User: The target is a YdhG-like domain-containing protein from Streptococcus: MKEDSQAVKNYIDMHHVAHRDFLLRLRSMIKAYLPSSCEGIAWSMPSYWQNTYLIHFQAFKHHVNVYVGPEAVAYLQENYPELSFTKRGFQLRYDQEIPTNPLRAVCQWQLQKYGDNDEA

My starting nanobody is: QVQLQESGGGLVQAGGSLRLSCAASGYTIDAFMMGWYRQAPGKEREFVAAIDDDGYTKYADSVKGRFTISRDNAKNTVYLQMNSLKPEDTAVYYCAAKYLAGNSTEYWGQGTQVTVSS

Predicted starting complex, target first:
């Protein structure tokens, strides 16, 4: 996957102005927690790759789906049961604060599990 | 082992409709994001539509309002209903299955030709 931060910016800019700050904050947090990941668009959604896809998000009219996969969902269900889970991730409403601790934890989980072939 | 088989392509006049089917064998689709891509001669393959394992759908802007993706997990099949077809929709349509984050595995069908004449 090639780095394409402009494509992710364009993706966010095409959404309703009321939701752009939320999407920008979500993007910023993911980039901070996955600083070596490649950012781009895959399957028409922002996607973050390091060795494999670690996390995606897709914006809908009233919420955002975050995709991390079923193993990460099992981890989050045990440690952060308050999230609104789907089979492969969780949902965030635009009117809530982005849950920093679960998002950081799942990014770390994905990176440790899948993201690192060359640790020093 | 895992196979995706497209059907329902053909020749249709502009303004017409077609329904593509993608039958999976060798595994169940209920844990995968399913999608349709298309490739016109001399162009890169482009995203058309996707439906995740919880039923959320996404469409390319060029087909939004005209195409509908759906899945029937009991029949292990994904559909693309294509209405109000235009000559620009002429392409080979590929079914794809992707096991999103944590796995880079993708499965692709052989494709089915859709030709829209004016």
């Amino acid at each position: 996957m090639k780095e394409d931060s402009q494509a992710v910016k364009n993706y966010i800019d095409m959404h309703h102005v009321a939701h752009r700050d939320f999407l920008l904050r979500l993007r910023s947090m993911i980039k901070a927690y996955l600083p070596s990941s490649c950012e781009g668009i895959a399957w028409s959604m922002p996607s973050y790759w390091q060795n494999t896809y670690l996390i995606h998000f897709q914006a809908f009219k009233h919420h955002v789906n975050v995709y991390v996969g079923p193993e990460a969902v099992a981890y989050l269900q045990e440690n952060y049961p308050e999230l609104s889970f789907t089979k492969r991730g969780f949902q965030l409403r635009y009117d809530q604060e982005i849950p920093t601790n679960p998002l950081r934890a799942v990014c770390q989980w994905q990176l440790q599990k899948y993201g690192d072939n060359d640790e020093a | 082992q895992v196979q995706l088989q497209e059907s329902g392509g053909g020749l249709v006049q502009a303004g017409g409709s077609l329904r593509l089917s993608c039958a999976a064998s060798g595994y169940t689709i209920d844990a995968f994001m399913m999608g349709w891509y298309r490739q016109a001669p001399g162009k890169e393959r482009e995203f058309v539509a996707a439906i995740d394992d919880d039923g959320y759908t996404k469409y390319a802007d060029s087909v939004k309002g005209r195409f509908t993706i759906s899945r029937d997990n009991a029949k292990n099949t994904v559909y693309l209903q294509m209405n109000s077809l235009k000559p620009e929709d002429t392409a080979v349509y590929y079914c794809a299955a992707k096991y999103l984050a944590g796995n880079s595995t993708e499965y692709w069908g052989q494709g089915t030709q859709v030709t829209v004449s004016s």

How does it sit?

Expert: All structures and outcomes here are computed, not measured. Numbering runs sequentially along each chain. The binder's Met33, Phe47, Ala96 and Lys98 gather around target Trp43. CDR2 reaches target Gln58, Phe60, Tyr67 and Lys87, while CDR3 runs along target Thr52 to His56 and across to Pro70 and Arg88.

User: Binder Asp54 hydrogen-bonds to target Lys87's backbone, Ala96 touches Trp43, and Tyr99 lies against Pro70 and Arg88. Does the D54N, A96P, Y99R variant retain less affinity?

Expert: Yes, it is predicted to retain less. Asn54 rests on target Thr86 without that bond, Pro96 only grazes Trp43, and Arg99 hardly reaches Arg88. Any of these losses could matter, so the start remains the working design.

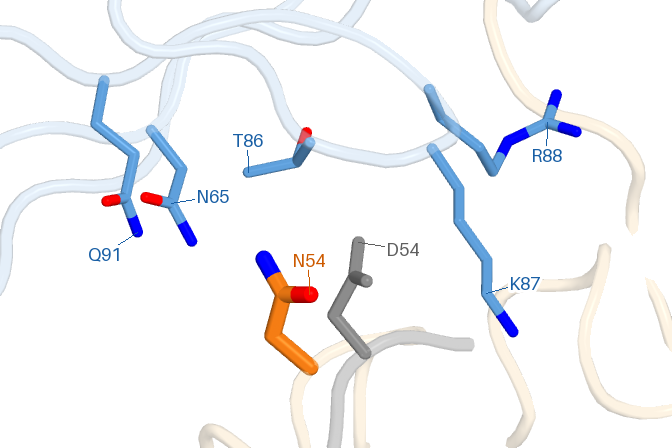
D54N near target Thr86 and Lys87, with the old side chain gray, the new one orange and target residues blue. These views use one predicted model apiece and draw its polar contacts as dashes; only those that persist from model to model count as bonds in the text.

User: Do Y99S, L100A and S104M compromise recognition? Besides Tyr99's contacts, binder Leu100 touches target Met45, His56 and Tyr67, and Ser104 meets Trp49 and Thr52.

Expert: Yes, predicted recognition suffers badly, and no reliable pose emerges. Shrinking two large CDR3 side chains plausibly removes packing, though Met104 could also contribute.

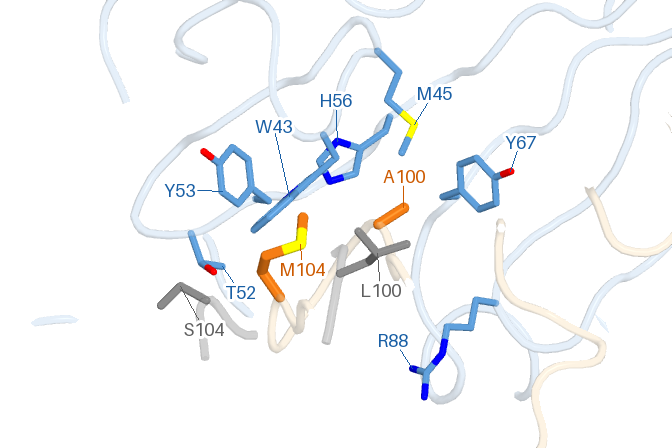
L100A and S104M with target Met45, Thr52, His56 and Tyr67.

User: Binder Glu106 only brushes target Trp43. Could you tell me whether E106W tends to improve or spoil binding?

Expert: It spoils predicted binding severely. The model cannot place this variant with confidence, so contacts offer no explanation.

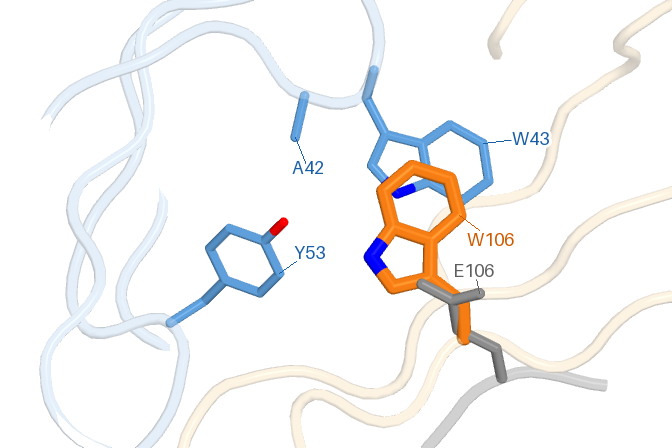
E106W near target Trp43 and Tyr53.

User: Binder Lys58 rests against target Gln58. Would K58W hurt the binder's grip?

Expert: No, the modelled grip improves greatly. Trp58 packs against target Met45, Gln58 and Phe60 and hydrogen-bonds to Trp43's backbone, although binder Leu100 leaves His56. The indole seems to suit this spot by combining a broad nonpolar face with an NH donor. This becomes the working design.

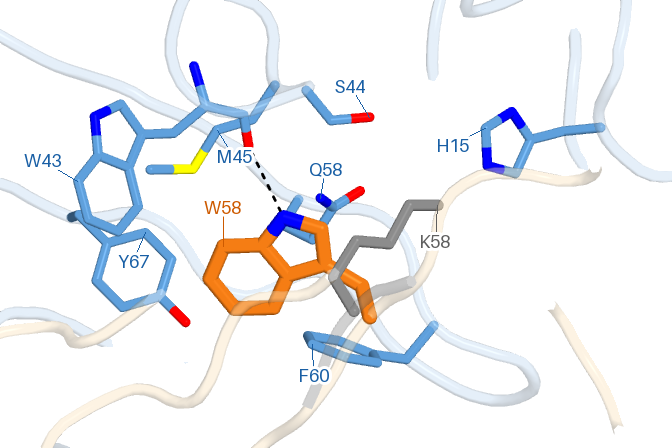
K58W among target Trp43, Met45, Gln58 and Phe60.

User: Thinking about A31E, G35M and Y56L. Binder Ala31's backbone bonds to target Arg88, Gly35 barely meets Trp43, and Tyr56 touches Phe60 and His63 and bonds to Gln91. Worth it?

Expert: Probably not; predicted binding falls sharply. Glu31 keeps the backbone bond, but Leu56 retains only Phe60. Met35 reaches target Trp43 while binder Tyr37, Ala50 and Ala96 lose it, suggesting crowding.

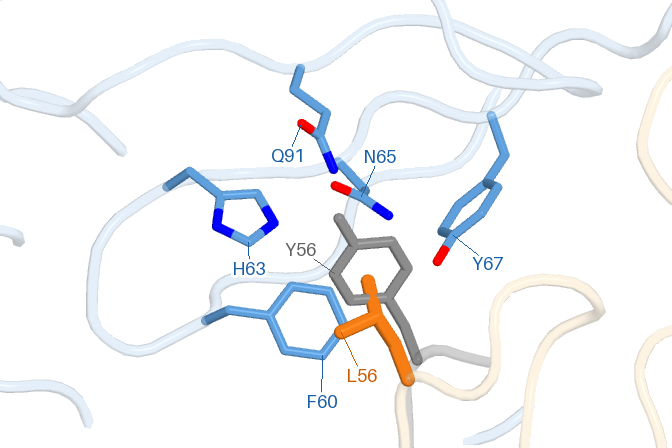
Y56L beside target Phe60, His63 and Gln91.

User: Do A96D, A101H and N103T make a weaker binder? Binder Ala96 touches target Trp43, Ala101 touches Leu54 and Val68, and Asn103 skims Thr52.

Expert: Yes, weaker in the prediction. Thr103 gains a backbone bond to target Thr52, but Asp96 hardly touches Trp43 and His101 shifts to Pro70. Binder Gly102 also loses its backbone bond to Tyr53. The loop may sit less snugly.

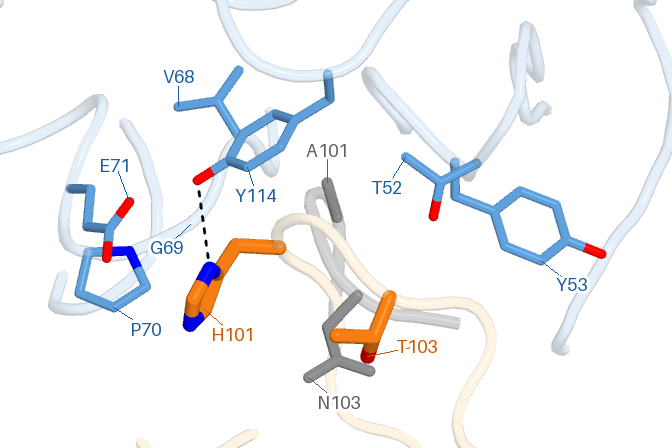
A101H and N103T near target Thr52, Val68 and Pro70.

User: Binder Met33 lies against target Trp43 and Met45. Does the M33F variant retain less affinity?

Expert: No, predicted affinity is about the same. Phe33 keeps both partners and adds target Tyr67, so extra contact need not bring a gain. The working design keeps Met33.

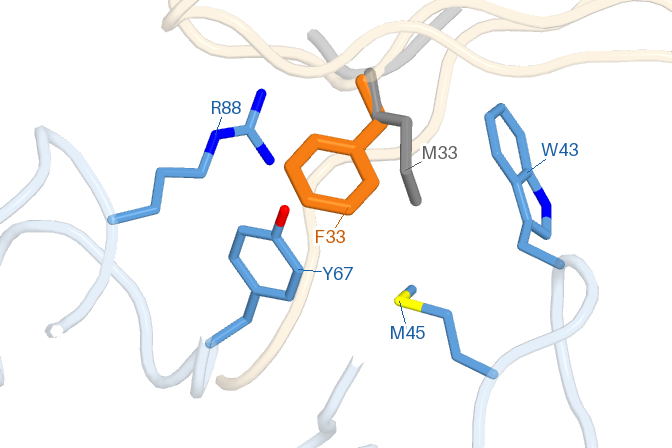
M33F beside target Trp43, Met45 and Tyr67.

User: Do G35L, L100Y and A101M compromise recognition? Binder Gly35 grazes target Trp43, Leu100 now touches Tyr67 and Arg88, and Ala101 meets Leu54 and Val68.

Expert: Yes, modelled recognition declines. Tyr100 keeps only Arg88, while Met101 reaches His56, Tyr67 and Val68. Leu35 contacts Trp43, and binder Tyr37, Ala50 and Ala96 again lose it, which fits crowding without proving it.

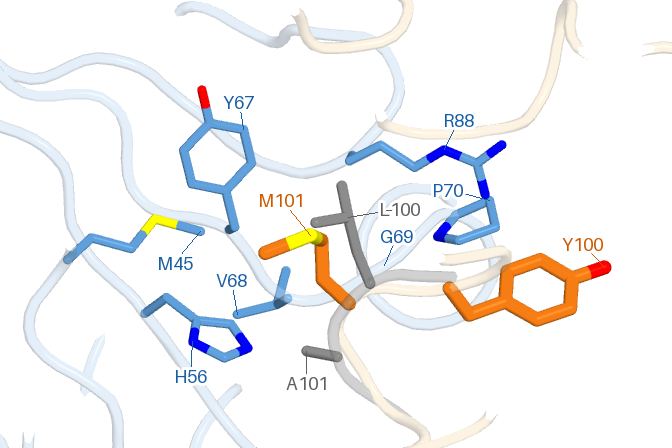
L100Y and A101M near target His56, Tyr67, Val68 and Arg88.

User: Would A31F, A101V and G102N tend to improve or spoil binding? Binder Ala31 and Gly102 make backbone bonds to target Arg88 and Tyr53 respectively, and Ala101 touches Leu54 and Val68.

Expert: Neither, by the prediction. Phe31 adds packing on Arg88, and Val101 adds Tyr53 and a backbone bond to Thr52. Asn102 trades the Tyr53 bond for contact with Tyr114. Gains and losses may cancel, and nothing is carried forward.

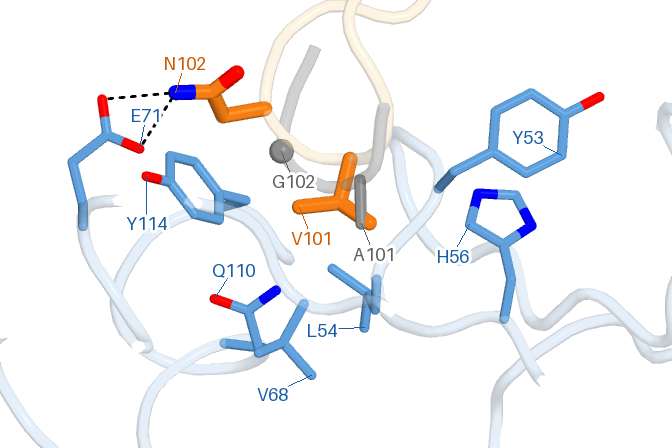
A101V and G102N near target Tyr53, Leu54, Val68 and Tyr114.

User: Would G102K alone hurt the grip, given that glycine's backbone bond to target Tyr53?

Expert: No, binding is expected to hold steady. Lys102 also swaps that bond for target Tyr114. Binder Leu100 moves from Arg88 to His56, Ala101 leaves Leu54 and Val68, and Ser104 bonds to Thr52. The loop apparently has alternative seats, but the working design stays unchanged.

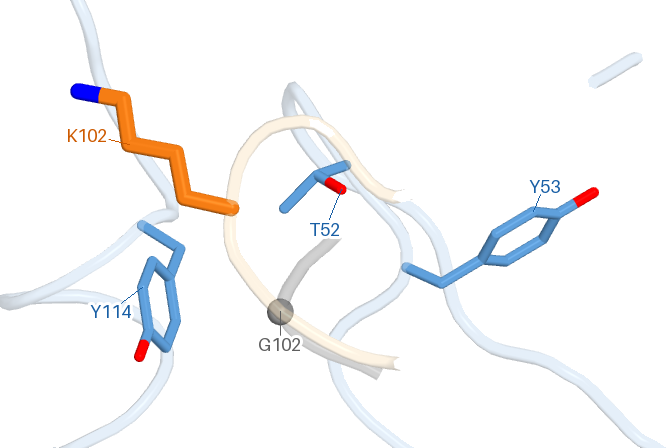
G102K near target Tyr53 and Tyr114.

User: Thinking about G35N with L100E. Binder Gly35 skims target Trp43, and Leu100 touches Tyr67 and Arg88. Worth it?

Expert: Probably not; a large drop in binding is predicted. Glu100 forms a salt bridge with Arg88 but loses Tyr67. Asn35 meets Trp43 as binder Tyr37 and Ala50 lose it, and binder Arg71 nears the like-charged target Lys87. The salt bridge seemingly cannot offset these costs.

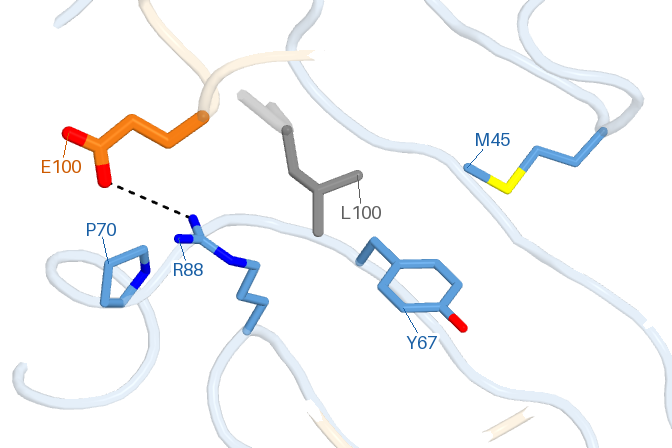
L100E near target Tyr67 and Arg88.

User: Do W58F, A101S and N103G weaken the binder? Its Trp58 bonds to target Trp43's backbone amid Met45, Gln58 and Phe60, Ala101 touches Leu54 and Val68, and Asn103 brushes Thr52.

Expert: Yes, computed binding is weaker. Phe58 keeps the packing and adds target Ser44, but cannot donate the hydrogen bond. Ser101 and Gly103 make only glancing contact, so the blame may be shared.

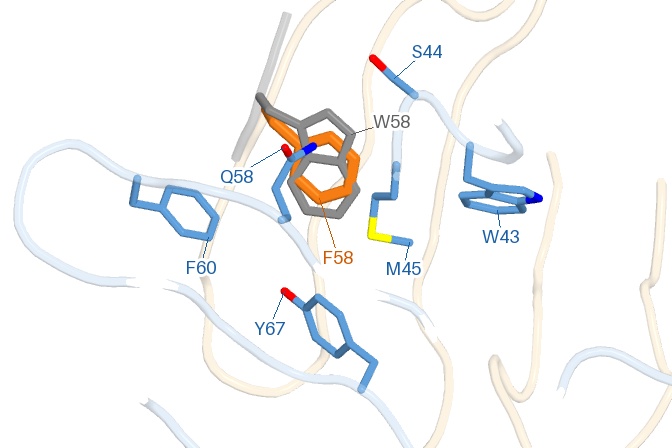
W58F among target Trp43, Ser44, Met45 and Phe60.

User: Does the A31G, L100H, A101V variant retain less affinity? Binder Ala31 bonds to target Arg88, Leu100 touches Tyr67 and Arg88, and Ala101 touches Leu54 and Val68.

Expert: No, it is predicted to hold more. Gly31 loses its bond, but His100 keeps both partners and adds a backbone bond to target His56. Val101 spreads over Tyr53, Leu54, Ile55 and Val68. Binder Lys98 also bonds to His56, and Asn103 to Thr52. CDR3 probably fits better, though no single substitution can claim the credit. All three enter the working design.

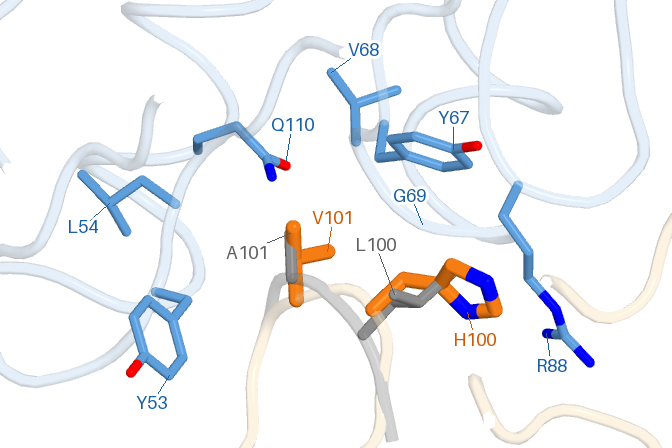
L100H and A101V near target Leu54, Tyr67, Val68 and Arg88.

User: Do M33F and K98S compromise recognition? Binder Met33 touches target Trp43 and Met45, and Lys98 touches Trp43 and bonds to His56.

Expert: No, predicted recognition improves, and both are kept. Phe33 adds Tyr67, while Ser98 retains only Trp43. Binder Gly31 and Tyr99 gain backbone bonds to target Arg88, although Asp53 loses its polar links to Lys87 and Arg88, and His100 its backbone bond. M33F alone was neutral in an earlier background, so Ser98 or the pairing may be what helps the loops settle.

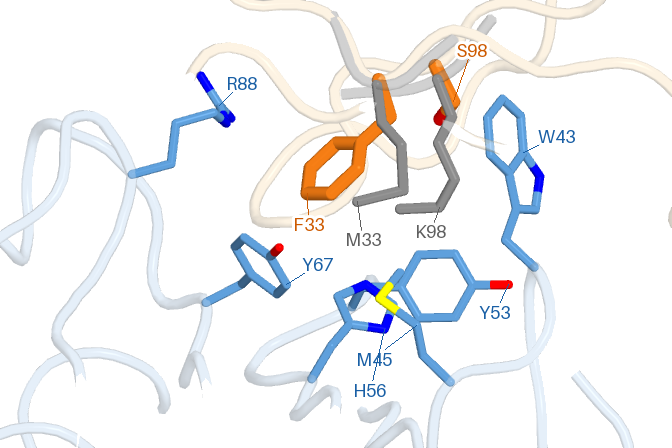
M33F and K98S around target Trp43, Met45, His56 and Tyr67.

User: Would W58F by itself tend to improve or spoil binding? Binder Trp58 still has its bond to target Trp43's backbone and its packing.

Expert: It spoils modelled binding by a wide margin. Phe58 touches target Met45, Gln58, Phe60 and even Tyr67, yet lacks the bond. This suggests that the indole's NH, perhaps with its larger surface, matters beyond simply being aromatic.

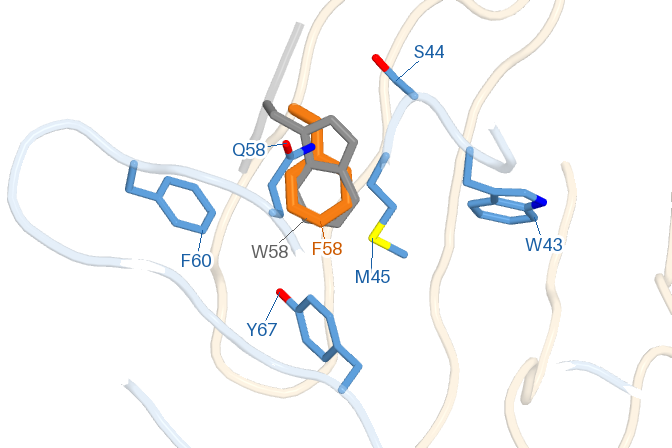
W58F beside target Trp43, Met45, Phe60 and Tyr67.

User: Would G35R with Y99R hurt the grip? Binder Gly35 barely reaches target Trp43, while Tyr99 lies against Pro70 and Arg88 and bonds to the latter through its backbone.

Expert: Yes, predicted binding weakens greatly. Arg99 leaves both partners, perhaps repelled by Arg88. Arg35 contacts Trp43 while binder Tyr37 and Phe47 lose it. New links from binder Asp53 and His100 to Arg88 apparently do not compensate.

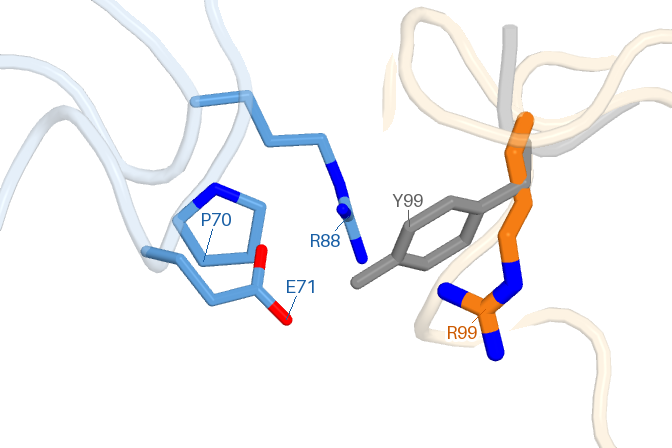
Y99R near target Pro70 and Arg88.

User: Which design is best overall, and what does this target want?

Expert: The best carries A31G, M33F, K58W, K98S, L100H and A101V, with a confidently modelled interface and far better predicted binding than the start: QVQLQESGGGLVQAGGSLRLSCAASGYTIDGFFMGWYRQAPGKEREFVAAIDDDGYTWYADSVKGRFTISRDNAKNTVYLQMNSLKPEDTAVYYCAASYHVGNSTEYWGQGTQVTVSS

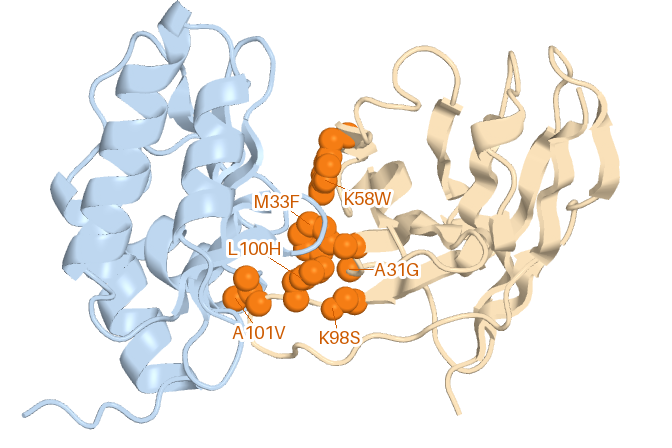
The final complex, with the target pale blue, the binder pale orange and side chains that differ from the start as orange spheres.

The predictions most clearly favor tryptophan at binder position 58, packing against target Met45, Gln58 and Phe60 while bonding to Trp43's backbone. Around target Trp43, they favor methionine or phenylalanine at 33, the framework aromatics Tyr37 and Phe47, and small side chains at 96 and, alongside Phe33, at 98.

They also support keeping binder Tyr56 against target Phe60, His63 and Gln91, Asp54 by Lys87, and Tyr99 against Pro70 and Arg88. Histidine at 100 and a compact nonpolar valine at 101 suit target His56, Leu54 and Val68, though that evidence comes from combined substitutions. Positions 31 and 102 look tolerant.

The predictions disfavor phenylalanine at 58 and tryptophan at 106. Arginine at 99 and every replacement tried for Gly35 also look best avoided, although those always came with other changes.